# Designing a helical minibinder against a DUF982 protein

The chemical problem at this site was to cover a patch of methionine, leucine and valine while also satisfying the histidine, arginines and acidic residues around it. Nonpolar side chains benefit from burial, but burying a polar group without a partner is costly. The target was a DUF982 domain-containing protein from the Rhizobium/Agrobacterium group, and the binder was an 83-residue helical minibinder. All structures and outcomes here were computed, and none was checked by experiment.

Target sequence: MHGVDWPEPVVVEHKMPNPIVVWSMAEAVNYLMGDWPTKGGVQYHEALRTLMVVLDGRGEPDEAREAFKAAVLEAGYSVHE

Starting binder: MSEAERIAAEALRILRAVQRRKGVSKRDRTLVLLYSQVIQIYADEVVELEESGEDPEAARIIKASLRDLIEHLRLRFREILNA

In silico complex, binder last:
Amino acid sequence: MHGVDWPEPVVVEHKMPNPIVVWSMAEAVNYLMGDWPTKGGVQYHEALRTLMVVLDGRGEPDEAREAFKAAVLEAGYSVHE
Amino acid sequence: MSEAERIAAEALRILRAVQRRKGVSKRDRTLVLLYSQVIQIYADEVVELEESGEDPEAARIIKASLRDLIEHLRLRFREILNA
């Protein structure tokens, strides 16, 4: 798996049997910009902005991880810690 | 065209230019997509606020953010755009 940015993944749990395991910022962006249920949400917009800033070298990868987790929770999914 | 619409159109032109270039890293391709999407979201909000007239202060603040975003995008991809 190319582009591992986080020492621990974000494991996104939803009602379907196959959880989503996200290791990288690029992967998180693909999910957010794809078929994401809450594209109008405050945390969704914050996640996009934070991912942008961190990928542009102006932040830490953990900041993007936390912002993505917040968007996941806003969408009604669970995060496996 | 409004300023917000002009900024959004410019961001799309930059996105297309970067997407057409060979040798652009995956990180940079992801980054230009992010800039374009954030700019579009902010531009849509400005257009809605300006059309409604409900909150001119919010429109002004978001428009200032749009100006900063497009400037960062121009600078970040300057080499590709000038080649």

At the start, binder helix 2 laid L31, L34, Y35 and V38 over a surface that included target L48, M52 and L55. Helix 3 added L69 against target M52, and R76 in a salt bridge with target D56. Each mutant was compared with the best design up to that point, called the reference. Substitutions always refer to the binder.

## The middle of helix 2

Q37R/V38I was predicted to bind worse than the starting design. Like the glutamine, the arginine lay against target M33, but it brought a positive charge close to target K39, making repulsion a plausible cause. I38 touched the same target residues as the valine, L48 and M52, while binder Y35 lost its hydrogen bond to target R58 and its packing against D56. The starting design remained the reference.

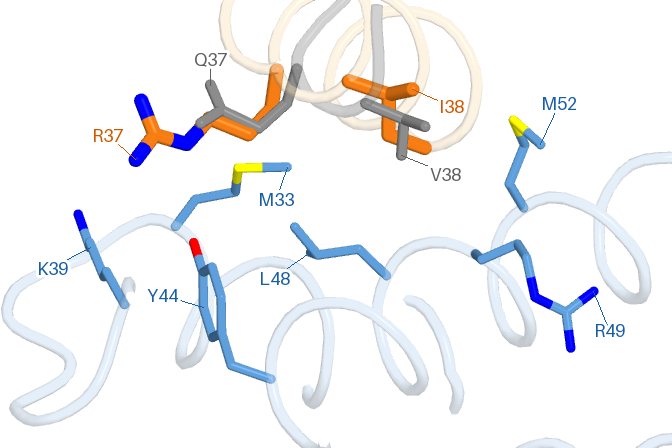
Q37R and V38I near target M33, K39, L48 and M52, with old side chains in gray, new ones in orange and target residues in blue. These views use one predicted model apiece and draw its polar contacts as dashes; the description keeps to bonds found in a majority of the models.

L33I/Q37Y increased predicted affinity. Binder L33 had only grazed target M33, whereas the isoleucine rested against it. Y37 kept the M33 contact, reached target L48 and hydrogen-bonded to K39 and Y44. A tyrosine offers both a nonpolar ring and a polar tip, which could suit this boundary of the patch, although either substitution might have supplied the gain. This mutant became the reference.

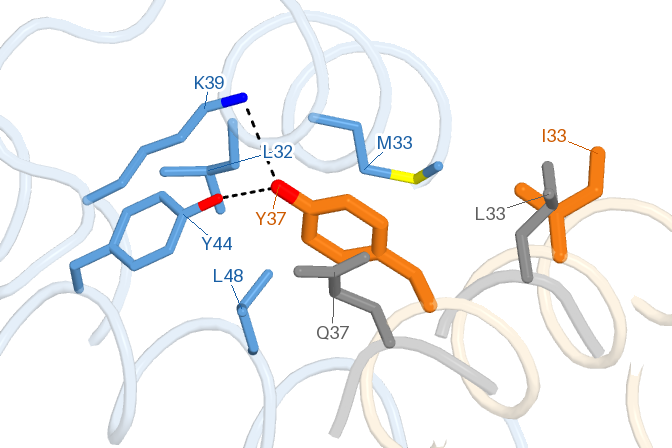
L33I and Q37Y beside target M33, K39, Y44 and L48.

Y37Q/Y42H brought a further predicted gain. Restoring Q37 gave up the tyrosine's hydrogen bonds and left only the contact with target M33. At binder position 42, where tyrosine had made no lasting contact, histidine settled against target H45 and hydrogen-bonded to its backbone. The pose shifted, and binder I41 now met target M33 and L48. The compact, polar ring may have allowed this new seating, and Y37 was evidently dispensable in it. The new reference carried L33I and Y42H.

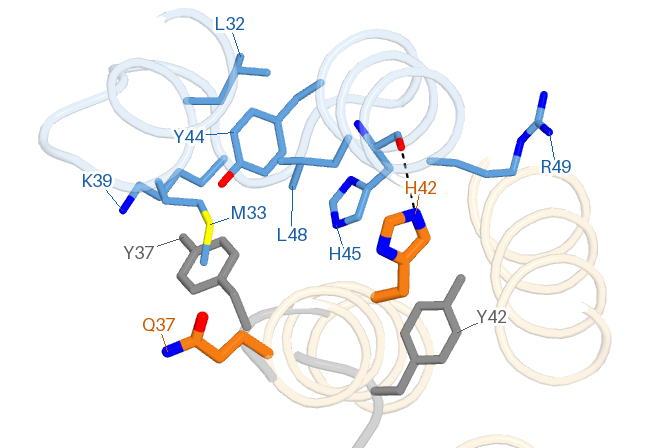
Y37Q and Y42H with target M33, K39, Y44, H45 and L48.

## Helix 3 and the polar rim

E50L/R76K left predicted affinity about the same. Binder position 50 had no stable contact with the target as either glutamate or leucine. K76 preserved the salt bridge to target D56, suggesting that either positive side chain could serve there. Neither substitution was kept.

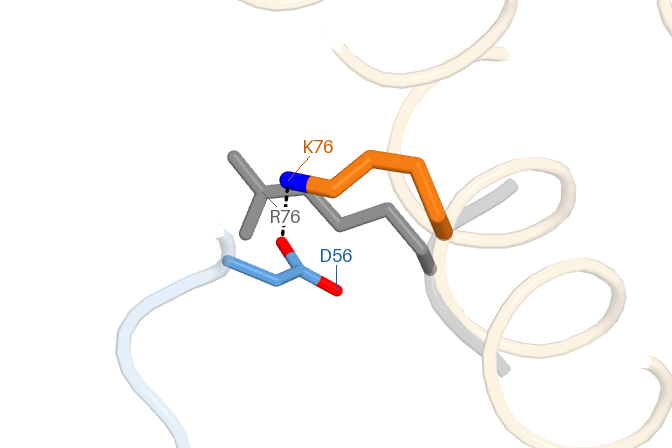
R76K opposite target D56.

For H42T/D68W, the predicted effect was negative. The shorter threonine hardly reached target H45 and lacked the histidine's backbone hydrogen bond. W68 lay against target R49 and V53 but could not replace the aspartate's salt bridge to R49. The added nonpolar contact apparently failed to make up for the missing polar ones, and the reference stood.

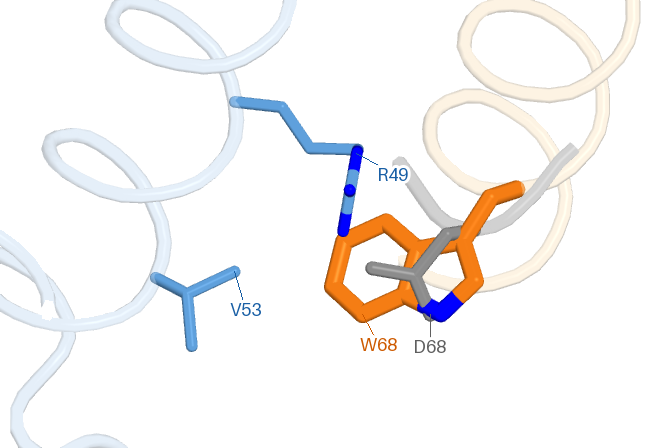
D68W alongside target R49 and V53.

R27N/S65H was predicted to impair binding. Binder R27 had hydrogen-bonded to the backbone of target L55 and D56, and the shorter asparagine made no lasting contact. H65 kept the serine's hydrogen bond to target E46 and its contact with R49, and also pressed against H45 and E46. A ring may have been too bulky where serine had fitted, but this pair could not separate that from the loss at position 27. It was dropped.

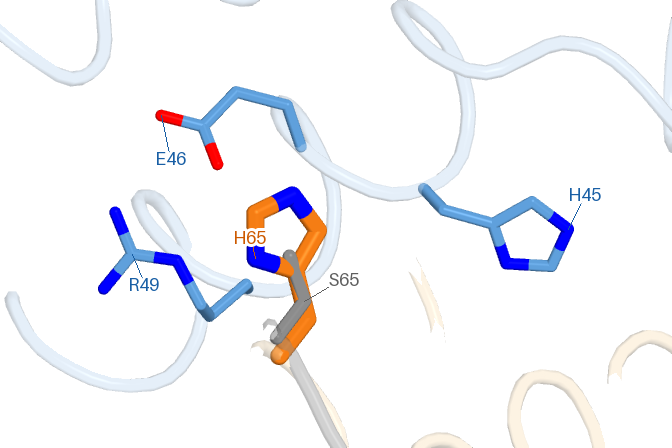
S65H among target H45, E46 and R49.

Predicted affinity decreased with H42F/L75K, so the reference was unchanged. F42 touched target H45, L48 and R49, but a phenyl ring cannot form the hydrogen bond that histidine had made. K75 lay against target R58 as the leucine had, though now with a like charge. Binder L69 also lost contact with target M52. Together with the earlier tyrosine, this suggested that aromatic bulk alone was not enough at position 42.

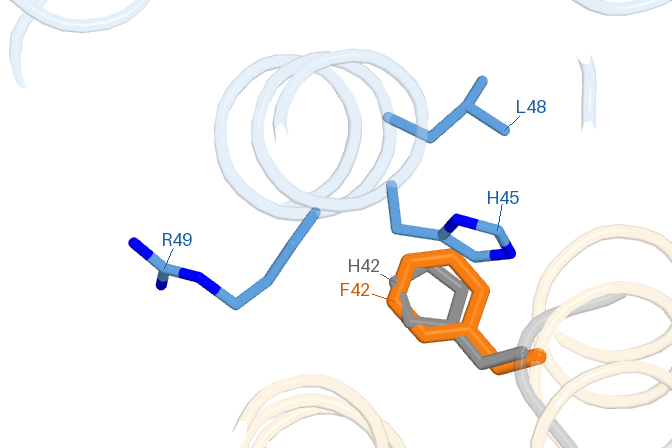
H42F next to target H45, L48 and R49.

## The methionine patch and its flanks

L34V/S65N produced a large predicted loss and was discarded. Binder L34 had bridged target M33 and M52, whereas the shorter valine reached only M52. N65 hydrogen-bonded to target R49 in place of E46, and binder I62 lost its contact with target V42. Poorer filling between the methionines was a likely contributor, and valine also favors helices less than leucine does, but the asparagine could have shared the cost.

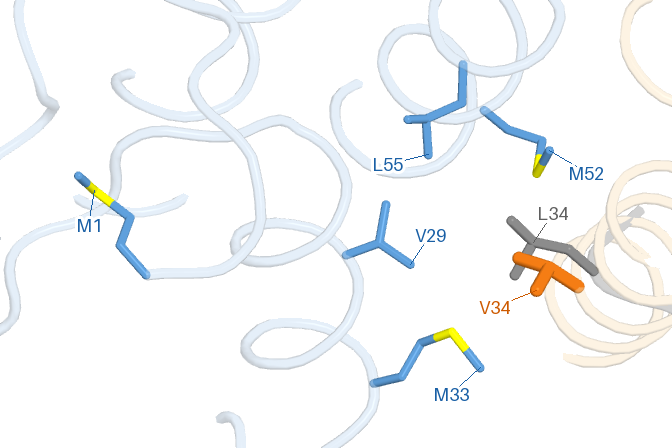
L34V near target M33 and M52.

R27Q/D68G was predicted to bind worse and was not adopted. Q27 traded the backbone hydrogen bonds to target L55 and D56 for one to target H2. Glycine removed the salt bridge and packing with target R49, and it tends to destabilize a helix. Binder H72 and L75 both lost contact with target R58, consistent with a loosening along helix 3.

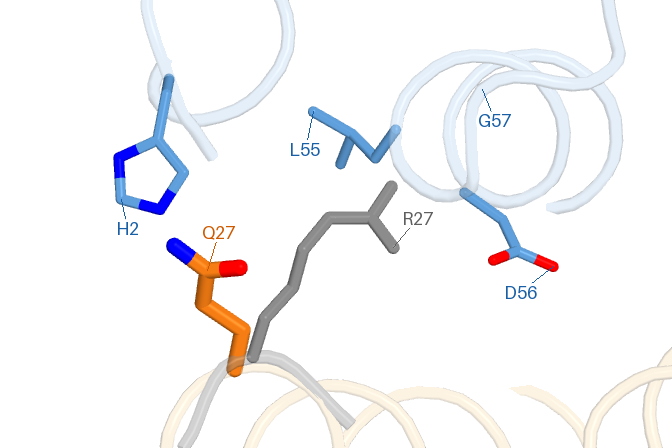
R27Q with target H2, L55 and D56.

Although chemically conservative, E45D/I62V had a negative predicted effect. Binder D45 gained a hydrogen bond to target H45 but no longer reached G40. V62 still touched target H45 but lost V42, and the bond between binder S65 and target E46 disappeared. Each side chain was one carbon shorter, so reach seemed to matter at this end of the site. The reference was retained.

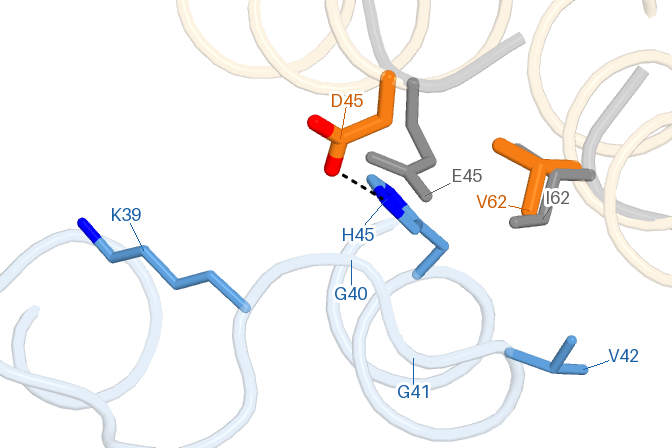
E45D and I62V around target G40, V42 and H45.

Q37L/I62A was predicted to bind far worse, and neither substitution was carried forward. L37 added target L48 to the existing M33 contact, while A62 no longer held either target V42 or H45. The pose shifted, with binder H42 losing its backbone hydrogen bond and I41 leaving target M33 and L48. Those contacts had appeared when the current reference was established. Removing the isoleucine may have unseated this region, though L37 could also have driven the movement.

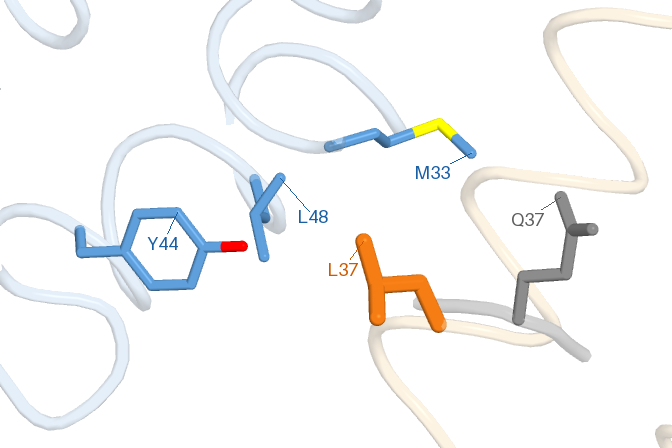
Q37L beside target M33, Y44 and L48.

## Helix 2 from target D56 to H45

R27N/Y35E gave a predicted loss, leaving the reference in place. N27 gave up the arginine's backbone hydrogen bonds and only brushed target M1 and H2. Binder Y35 had covered target M52 and D56 and hydrogen-bonded to the latter, but the glutamate kept only M52. A carboxylate is a poor partner for an aspartate, which offered a reasonable explanation for part of the loss.

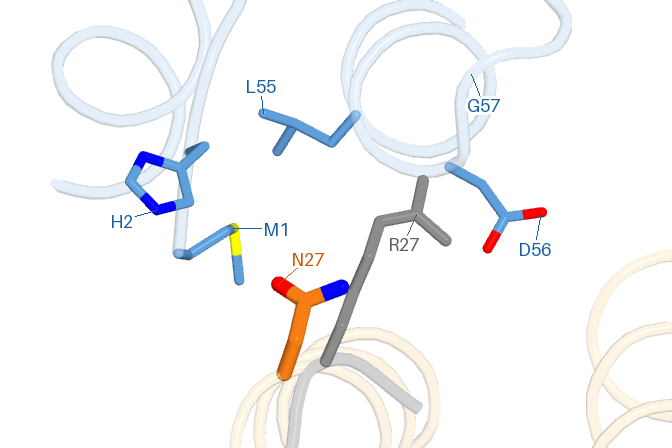
R27N with target M1, H2, L55 and D56.

V38A/I41K made no clear difference to predicted binding and was not kept. Alanine reduced the valine's contact with target L48 to a light touch. K41 retained the isoleucine's contacts with target M33 and L48, presumably through its hydrocarbon stem, and added a hydrogen bond to H45 involving backbone. Binder E48 also formed a salt bridge with target K39. These positions were either tolerant or compensated for each other.

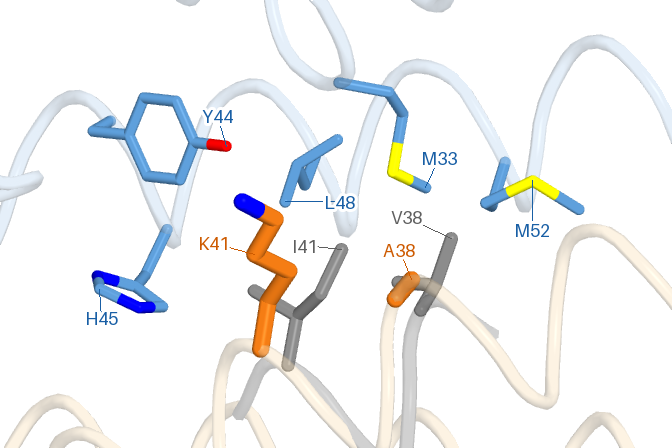
V38A and I41K facing target M33, H45, L48 and M52.

With L34Y/H42R, predicted affinity decreased sharply, and the mutant was rejected. The complex could not be modelled with confidence, so no new contacts could be read. Tyrosine may have been too large for the leucine's place against target M33 and M52. Arginine, replacing the histidine at target H45, would have brought a positive charge near R49. Both explanations remained conjecture.

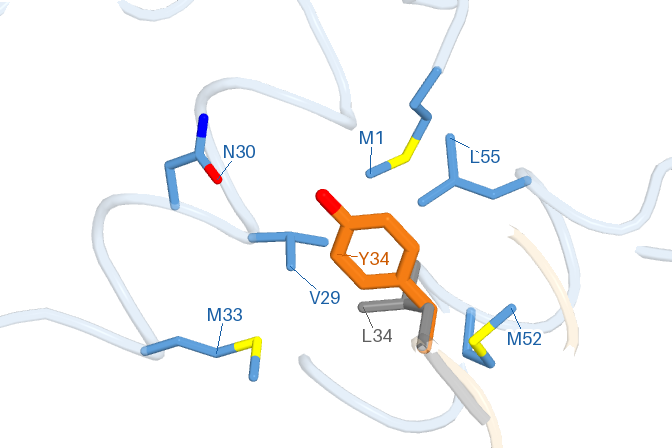
L34Y near target M33 and M52, with the mutant laid onto the reference's pose.

R27L/L75K was roughly neutral for predicted binding, so the reference stayed. L27 made no lasting contact, forfeiting the backbone hydrogen bonds to target L55 and D56, and K75 again lay against target R58. Those bonds therefore appeared dispensable. This pointed toward the partner substitutions in the earlier position 27 mutants, although leucine also suits a helix better than asparagine. It likewise made H42F the likelier cause of the H42F/L75K loss.

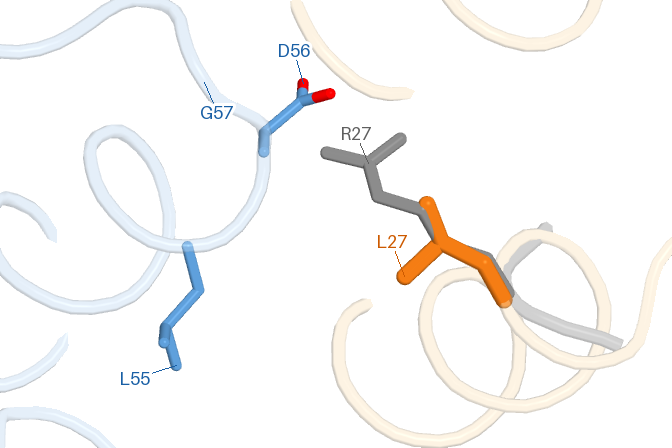
R27L near target L55, D56 and G57.

Y35S/I62H was predicted to impair binding severely and was set aside. Serine made only glancing contact with target M52 and lost the tyrosine's interactions with D56. H62 touched target H45 but not V42. Binder H42 lost its backbone hydrogen bond, and I41 and E45 lost target L48 and G40, respectively. Contacts at both ends of the site had weakened together, which may explain the size of the effect.

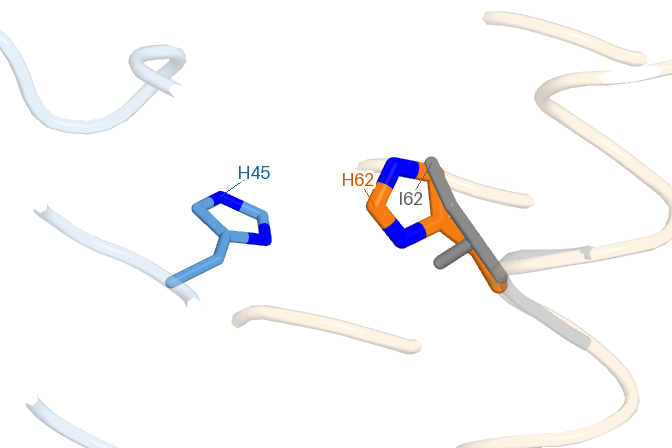
I62H beside target H45, with the old binder laid onto the new pose.

## The whole interface

The best design overall was the reference produced by Y37Q/Y42H. It differed from the start only by L33I and Y42H, had a confidently modelled interface and was predicted to bind far better.

Final binder: MSEAERIAAEALRILRAVQRRKGVSKRDRTLVILYSQVIQIHADEVVELEESGEDPEAARIIKASLRDLIEHLRLRFREILNA

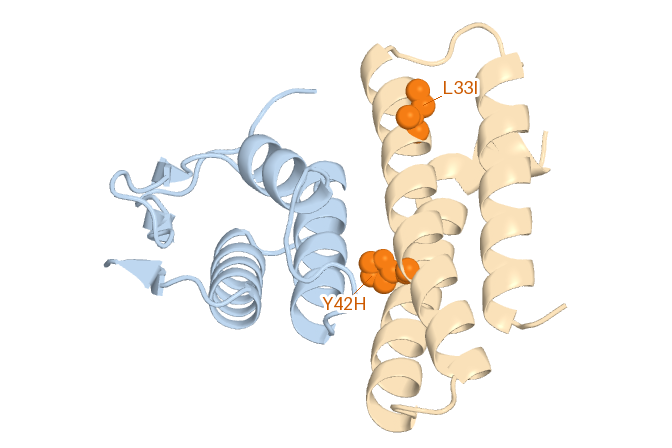
The final complex, with the target in pale blue, the binder in pale orange and the side chains that differ from the start as orange spheres.

Because substitutions came in pairs, the preferences of single positions were inferences. At the nonpolar center, the predictions favored a leucine at binder position 34, spanning target M33 and M52, and a tyrosine at 35, covering M52 while hydrogen-bonding to D56. Isoleucine at 33 accompanied a predicted gain, though it was not a steady contact in the final model. Around target H45, the predictions favored histidine at 42 for its backbone hydrogen bond, glutamate at 45 for its reach, and isoleucine at 62 to cover target V42 as well.

Along the rim, they favored a small serine at binder position 65 for target E46, an aspartate at 68 for R49, and arginine or lysine at 76 for D56. Binder positions 27, 38, 41, 50 and 75 each tolerated a change in at least one pairing. The predictions argued against placing a positive charge near target K39, shrinking or enlarging L34, shortening Y35 or I62, and trading the polar contacts of H42 or D68 for nonpolar bulk.